Q: The target is a tetratricopeptide repeat protein from Rothia: MTEPNKPLEQMTAQERLDLGISYLGESRFDKAIGALSSIRREEADPETYAQAQLNLGAAYYAQSELDQSIEALSSIRREEADPETYADAQFNLGAAYAKSGKREQS

The starting nanobody, numbered sequentially along its chain, is: EVQLVESGGGLVRAGGSLRLSCAASLRTSSDTTIIVGWFRQDPGKEREFVAAIILDSGSTSYPDSVKGRFTISKDNARNAVYLQMNNLKPEDTAVYYCAVKVFDERGGPLKAYWGQGTQVTVSS

Computed backbone of the complex, before any changes:
């Protein structure tokens, strides 16, 4: 079980991302959302932010918070993300739309 | 462990049809959700989402670029997922990839598994 040794505000963006991913692996979705949502676009390098939004979308998806999942995944800009991260985001976005019954915008 | 085998690509004239197949070998528990997707990629461009299906519910999703022309479906007897592509256009020319994401409701997001791709070429 993941137990951080310091509060979030003392962590780097990468440390918060790693923590959020660890929480996701343990199905601790509320904690994952807390860590991942604390990462701001202007305070992280673009790929770290993209991965934060990718995993945040996954956490919301797991809780059936599909509108919030779609919002997080849709915020990932192609120019900010590594190609693999962006492809994963598009896959997860398609899954969220399929589950919600909504259509992806063209 | 997941193995993905794509087939059904080829050369077709504009206006024609193709059906792609994705056969997946999956080992999952009853607590998992399996999502199958199709993506396509032109050389030098990033992969584009084409279709997704949640195997459990059969729910599907498509971008507007293929809406009404492409249909993703499943065949539980063959453990296969299909992409029926109708009214094909030259801009549909790409390598098409099958992808699988396994979501364990007790675990976090799972790694996507990608096939090797199958070429679809649409001539005018």
């Amino acid at each position: 079980m993941t137990e951080p040794n310091k509060p979030l505000e003392q962590m780097t963006a990468q440390e918060r991302l790693d923590l959020g991913i660890s929480y996701l692996g343990e199905s601790r979705f509320d904690k994952a959302i807390g860590a991942l949502s604390s990462i701001r676009r202007e305070e992280a390098d673009p790929e770290t932010y993209a991965q934060a939004q990718l995993n945040l979308g996954a956490a919301y998806y797991a809780q059936s918070e599909l509108d919030q999942s779609i919002e997080a995944l849709s915020s990932i800009r192609r120019e900010e993300a590594d190609p693999e991260t962006y492809a994963d985001a598009q896959f997860n976005l398609g899954a969220a739309y399929a589950k919600s019954g909504k259509r992806e915008q063209s | 462990e997941v193995q993905l085998v794509e087939s059904g690509g080829g050369l077709v004239r504009a206006g024609g049809s193709l059906r792609l197949s994705c056969a997946a070998s999956l080992r999952t528990s009853s607590d998992t959700t399996i999502i199958v997707g199709w993506f396509r990629q032109d050389p030098g461009k990033e992969r584009e989402f084409v279709a997704a299906i949640i195997l459990d519910s059969g729910s599907t999703s498509y971008p507007d670029s293929v809406k009404g022309r492409f249909t993703i479906s499943k065949d539980n007897a063959r453990n296969a997922v299909y992409l029926q592509m109708n009214n094909l256009k030259p801009e549909d020319t790409a390598v098409y990839y099958c992808a699988v994401k396994v979501f364990d409701e007790r675990g976090g997001p799972l790694k996507a598994y990608w096939g090797q791709g199958t070429q679809v070429t649409v001539s005018s």

A: Every structure and binding outcome here is a prediction, and nothing is measured.

Q: The first trial is K101D, in the nanobody's CDR3. What happens?

A: Computed binding goes down. Lys101 rests against the target's Phe91 and hydrogen-bonds to its Asn92, whereas aspartate yields no reliable model of the complex. A shorter side chain of opposite charge probably cannot fill that role.

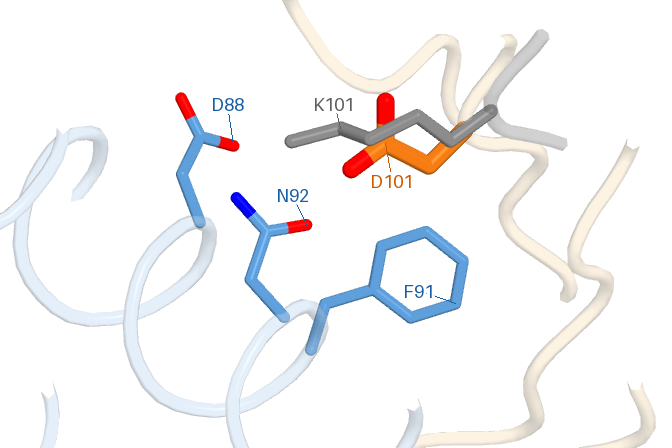
K101D beside Asp88, Phe91 and Asn92, with the old side chain gray, the new one orange and target residues blue. Dashes in these pictures mark polar contacts in a single prediction; the discussion ignores those that don't recur across predictions.

Q: What about K101T, which leaves that position neutral?

A: It also underperforms in silico, again without a trustworthy pose. Negative charge is therefore unlikely to be the whole problem: threonine lacks both lysine's reach and its positive tip.

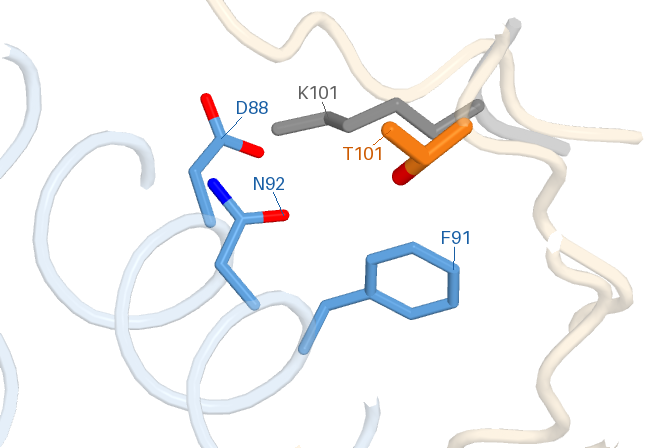
K101T with the target's Asp88, Phe91 and Asn92.

Q: How does G107N, further along CDR3, fare?

A: Computed binding holds about level. Gly107 hydrogen-bonds through its backbone to the target's Ser27, while asparagine only grazes Leu24, Gly25 and Ser27. The nanobody's Ser61 also loses a hydrogen bond to the target's Gly94 backbone, and Lys101 loses its packing against Asn92, at no evident cost.

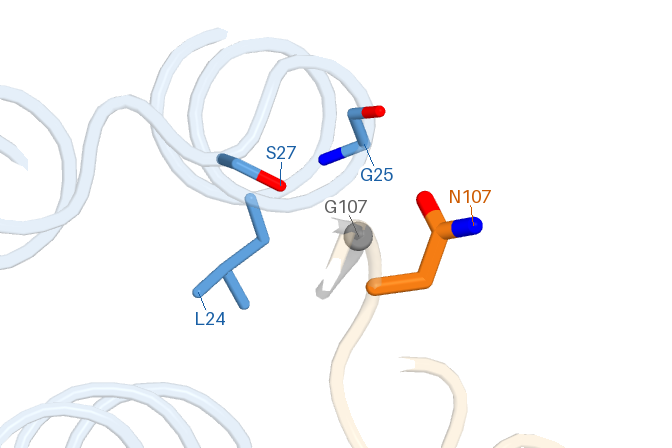
G107N near the target's Leu24, Gly25 and Ser27.

Q: And A52E, in CDR2?

A: The calculation disfavors it. Ala52 lightly brushes Gly94 and Ala95 on a target helix, and glutamate leaves no dependable pose. That nonpolar surface likely has neither room nor a partner for a carboxylate.

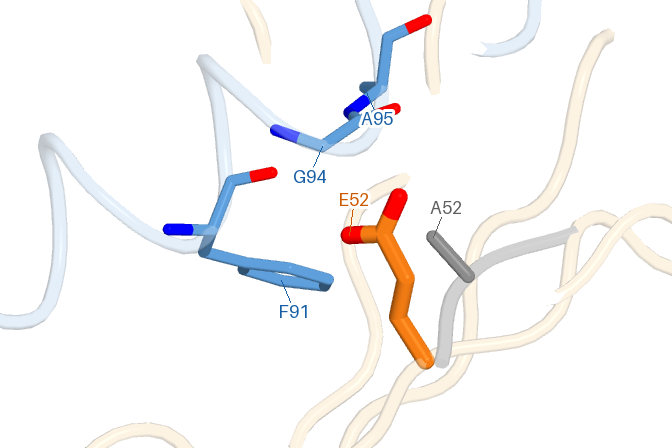
A52E with the target's Phe91, Gly94 and Ala95.

Q: What does I54L do, also in CDR2?

A: It makes little difference to computed binding. Leucine lies against the target's Ala98 and Lys99, as isoleucine does. Salt bridges form from the nanobody's Lys101 and Glu105 to the target's Asp88 and Lys99, respectively, but hydrogen bonds from its Ser61 and Gly107 disappear, perhaps offsetting them.

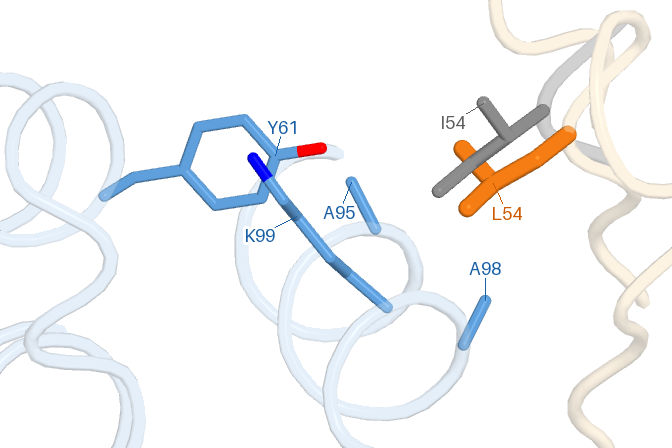
I54L among the target's Tyr61, Ala95, Ala98 and Lys99.

Q: Back at position 52, what comes of A52V?

A: Computed binding goes up sharply, and this becomes the parent. Where alanine scarcely reaches, valine fits against the target's Phe91, Gly94 and Ala95, apparently filling a small hydrophobic gap. Lys101 gains the salt bridge to Asp88 and Ser61 loses its bond to Gly94, but both also occur with I54L, so the packing is the likelier cause.

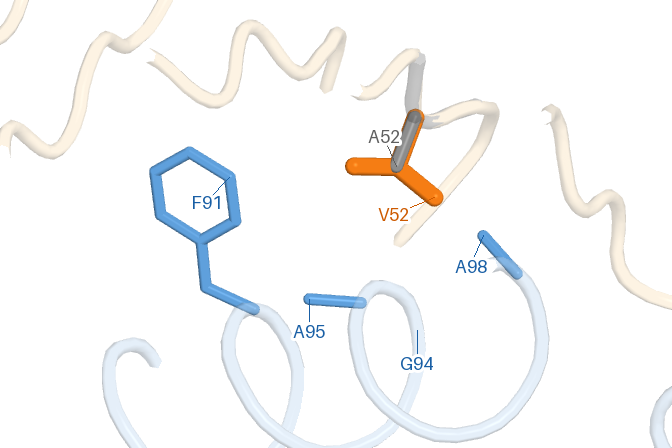
A52V facing the target's Phe91, Gly94, Ala95 and Ala98.

Q: What follows from V52M?

A: It is strongly disfavored by the calculation. Valine's snug fit gives way to a complex that cannot be modelled with confidence. Methionine is hydrophobic too, so its length is the probable obstacle.

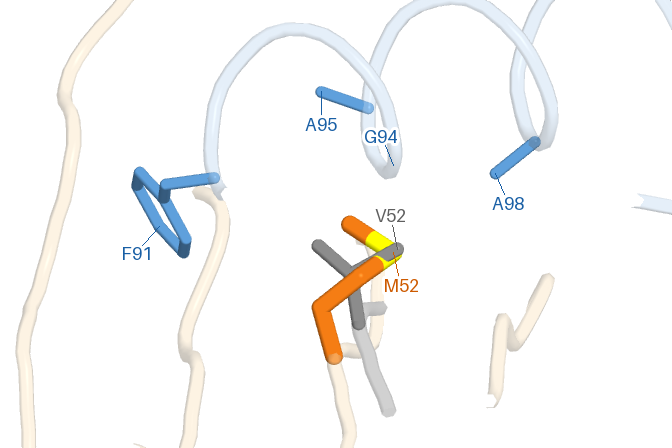
V52M with the target's Phe91, Gly94, Ala95 and Ala98.

Q: How does S59R, in CDR2, compare with the parent?

A: The two perform alike in silico. Arginine keeps serine's contact with the target's Ala98, hydrogen-bonds to that residue's backbone and reaches Lys99. The nanobody's Phe39 and Ser61 also pick up the target's Ala87 and Glu104, respectively. These additions do not explain the flat result.

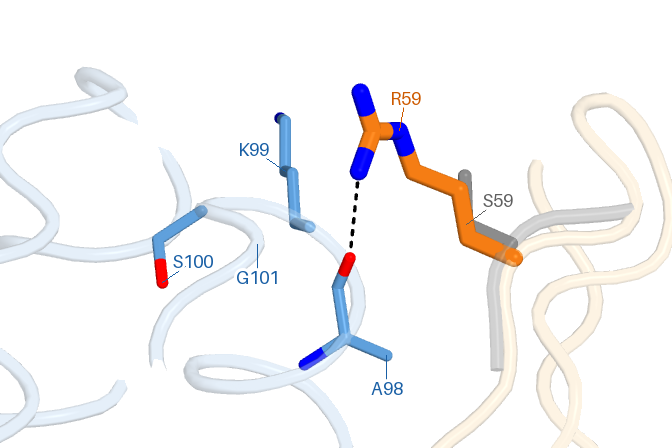
S59R alongside the target's Ala98, Lys99, Ser100 and Gly101.

Q: What about V100L, in CDR3?

A: Computed binding hardly moves. Both side chains only skim the target's Phe91, so the extra carbon seems to find nothing to grip.

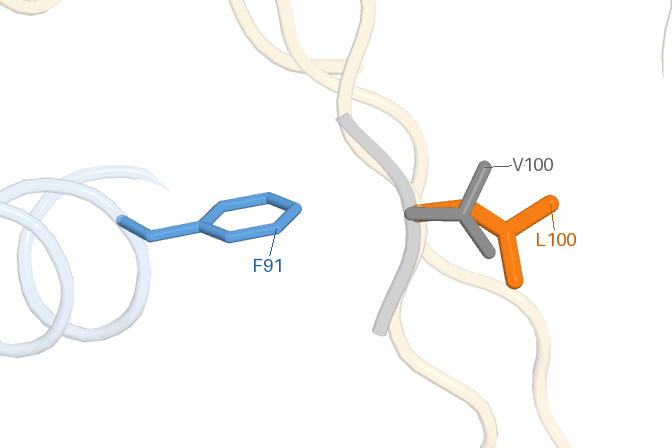
V100L near the target's Phe91.

Q: What is the effect of T33E, in CDR1?

A: It outperforms the parent in silico and is carried forward with A52V. Threonine has no consistent target contact, but glutamate hydrogen-bonds to the target's Tyr61 and forms a salt bridge with Lys99. Its length and charge plausibly suit that pair. The nanobody's Phe103 also settles against Tyr61, and its Glu46 against Pro83.

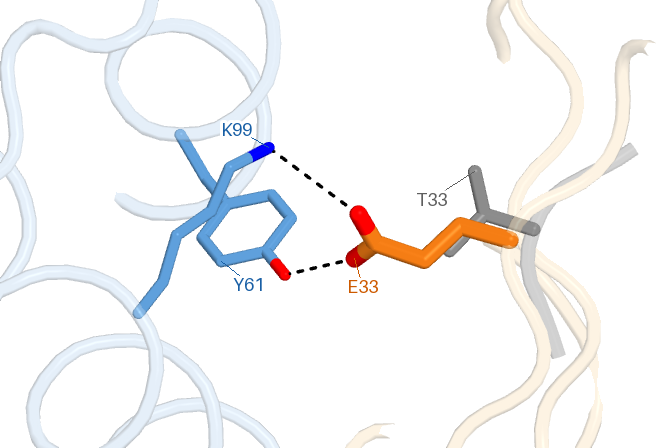
T33E with the target's Tyr61 and Lys99.

Q: On this parent, how does K101N do?

A: Computed binding goes down. Asparagine retains the contact with the target's Phe91 and the hydrogen bond to Asn92, but not lysine's salt bridge to Asp88. That suggests the charge matters.

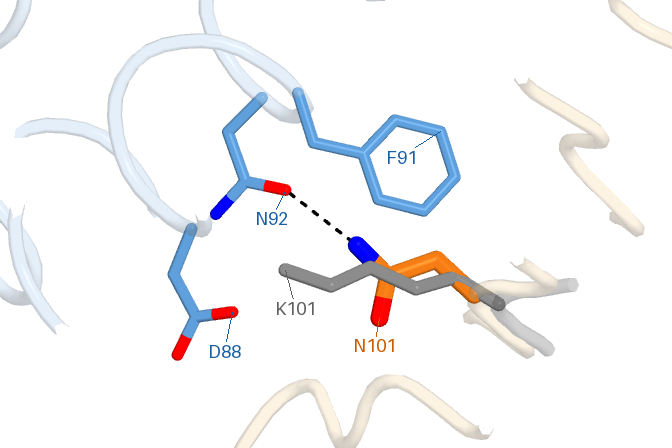
K101N beside the target's Asp88, Phe91 and Asn92.

Q: And G37I, in CDR1?

A: It underperforms by a wide margin in silico. Isoleucine presses on the target's Phe91, which glycine only borders, but the nanobody's Val52 trades Phe91 for Ala98. Ser59 loses Ala98, and Glu46 loses Pro83. The added bulk seems to crowd an already well-filled site.

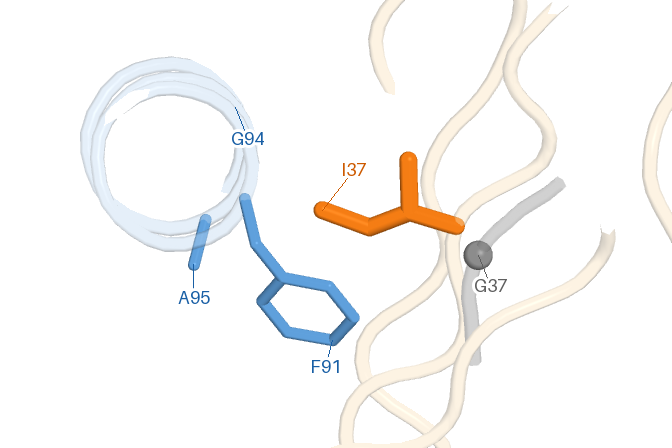
G37I with the target's Phe91, Gly94 and Ala95.

Q: What happens with I54G?

A: Computed binding falls steeply. Glycine gives up isoleucine's packing against the target's Ala98 and Lys99. Although Phe103 gains the target's Ala95, Lys101 loses its salt bridge and the nanobody's Arg106 loses its backbone hydrogen bond to the target's Ser27. Since leucine is tolerated here, hydrophobic bulk appears to be what counts.

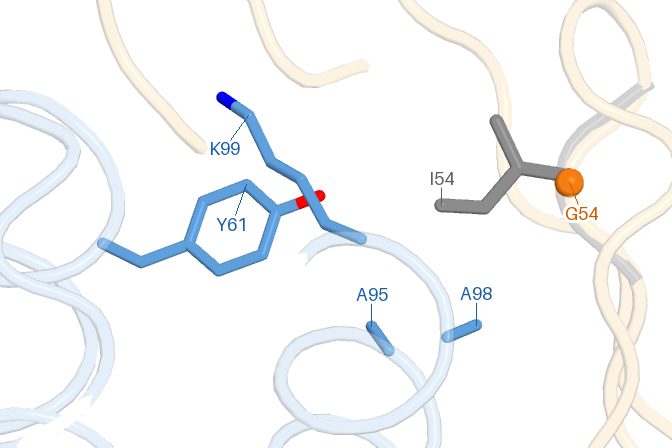
I54G among the target's Tyr61, Ala95, Ala98 and Lys99.

Q: How about G108L, in CDR3?

A: The calculation shows no real preference. Glycine sits just beside the target's Leu24 and Gly25, while leucine nestles among Leu24, Phe29, Ala58 and Ala62. The nanobody's Arg106 switches its hydrogen bond from Ser27 to the Gly25 backbone, and Glu46 and Phe103 add contacts. Rearranging the loop may cancel what the packing earns.

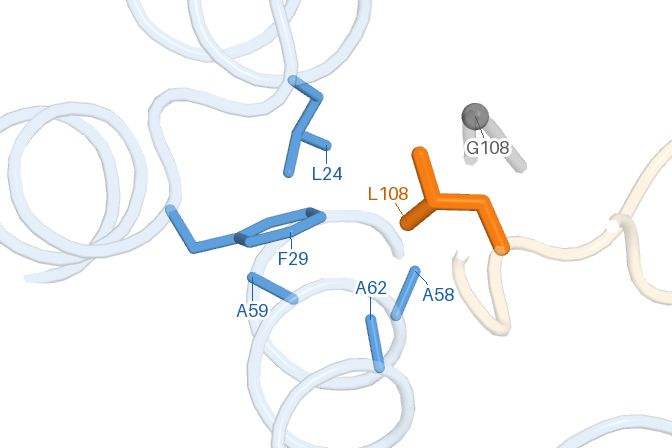
G108L with the target's Leu24, Phe29, Ala58, Ala59 and Ala62, the old binder overlaid on the new pose.

Q: Does V100T alter anything?

A: Computed binding stays much the same. Threonine, like valine, makes only glancing contact with the target's Phe91, and a backbone-to-backbone hydrogen bond between Arg106 and the target's Ser27 brings no clear benefit. Position 100 looks peripheral.

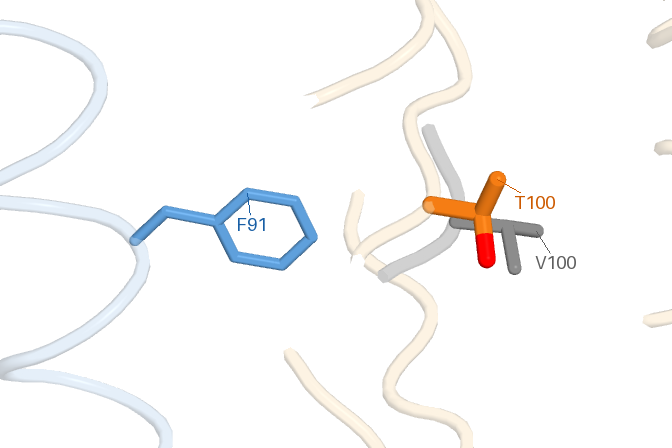
V100T near the target's Phe91.

Q: And G108S?

A: It ties with the parent in silico, or nearly so. Serine brushes the target's Leu24 and Gly25 as glycine does, plus Ser27. The nanobody's Asp64 gains a hydrogen bond to the target's Ser106, while Glu46 leaves Pro83. Position 108 seems to accept small and large residues alike.

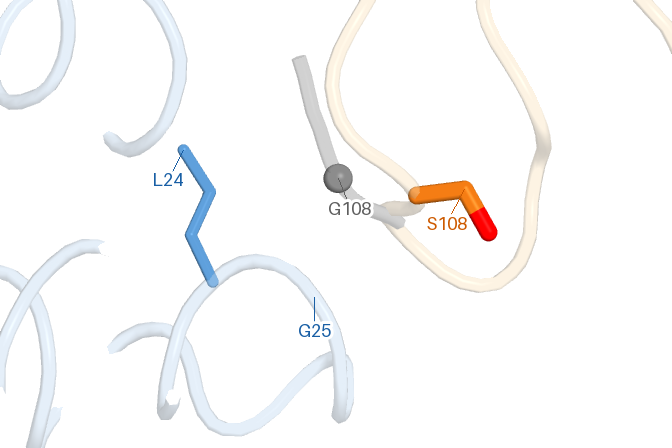
G108S beside the target's Leu24 and Gly25.

Q: What does A112L do, late in CDR3?

A: The calculation favors it, and the substitution joins the parent. Alanine contacts the target's Phe91, and leucine extends that contact to Asp88. It probably covers more of the helix without displacing its neighbors.

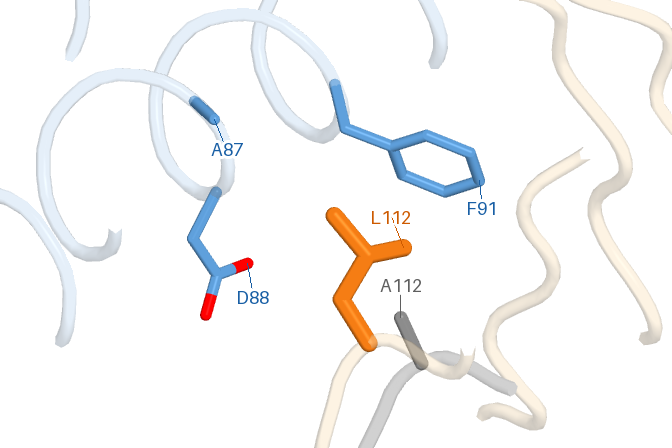
A112L facing the target's Ala87, Asp88 and Phe91.

Q: How does K101M fare?

A: Computed binding goes down. Methionine lies against the target's Phe91 and Asn92 but makes neither lysine's salt bridge to Asp88 nor its hydrogen bond to Asn92. The nanobody's Gly108 and Pro109 also lose hold of Leu24, and Glu46 of Pro83. Length without the charged tip appears insufficient.

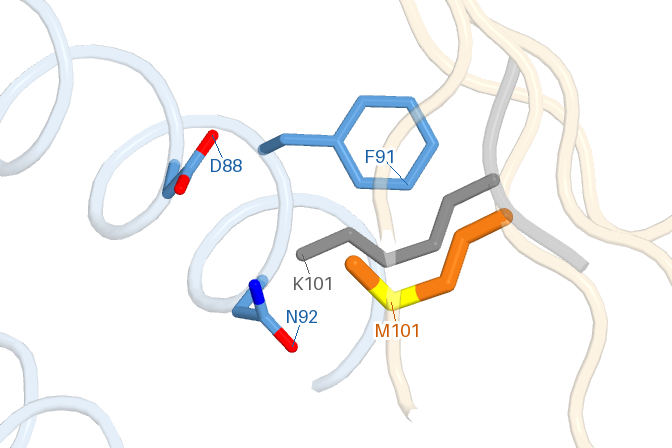
K101M with the target's Asp88, Phe91 and Asn92.

Q: Which design is best overall?

A: T33E+A52V+A112L, which far outperforms the start in silico and has a confidently predicted interface.

Its sequence is: EVQLVESGGGLVRAGGSLRLSCAASLRTSSDTEIIVGWFRQDPGKEREFVAVIILDSGSTSYPDSVKGRFTISKDNARNAVYLQMNNLKPEDTAVYYCAVKVFDERGGPLKLYWGQGTQVTVSS

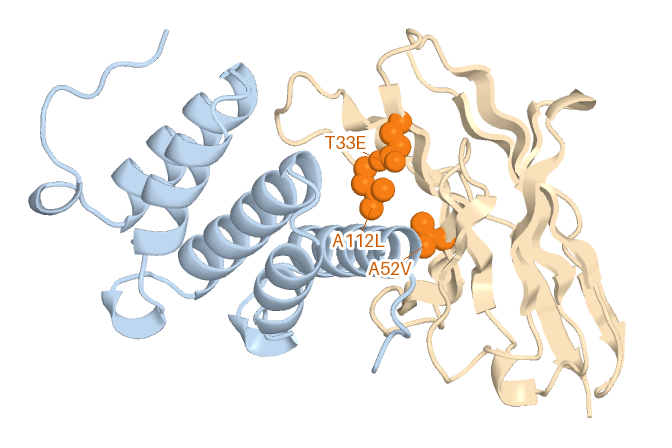
The final complex, with the target pale blue, the binder pale orange and side chains that differ from the start as orange spheres.

Q: What does this target want from a binder?

A: The predictions favor a close hydrophobic fit along the target helix bearing Phe91, Gly94, Ala95 and Ala98. Phe91 is the hub, surrounded by the nanobody's Ile35, Phe39, Val52, Ala99, Lys101 and Leu112. Size is decisive in these models: compact valine at 52, isoleucine or leucine at 54, leucine at 112, and glycine left at 37.

They also favor charges with a partner within reach. The nanobody's Lys101 serves the target's Asp88 and Asn92, and its Glu33 serves Tyr61 and Lys99. Nanobody positions 59, 100, 107 and 108 tolerate the substitutions tried, without predicted gain.

The calculation argues against long or charged side chains at 52, bulk at 37, stripping the side chain from 54, and replacing Lys101 with an acidic or neutral residue. Extra contacts alone do not ensure better computed binding, especially when they displace existing ones.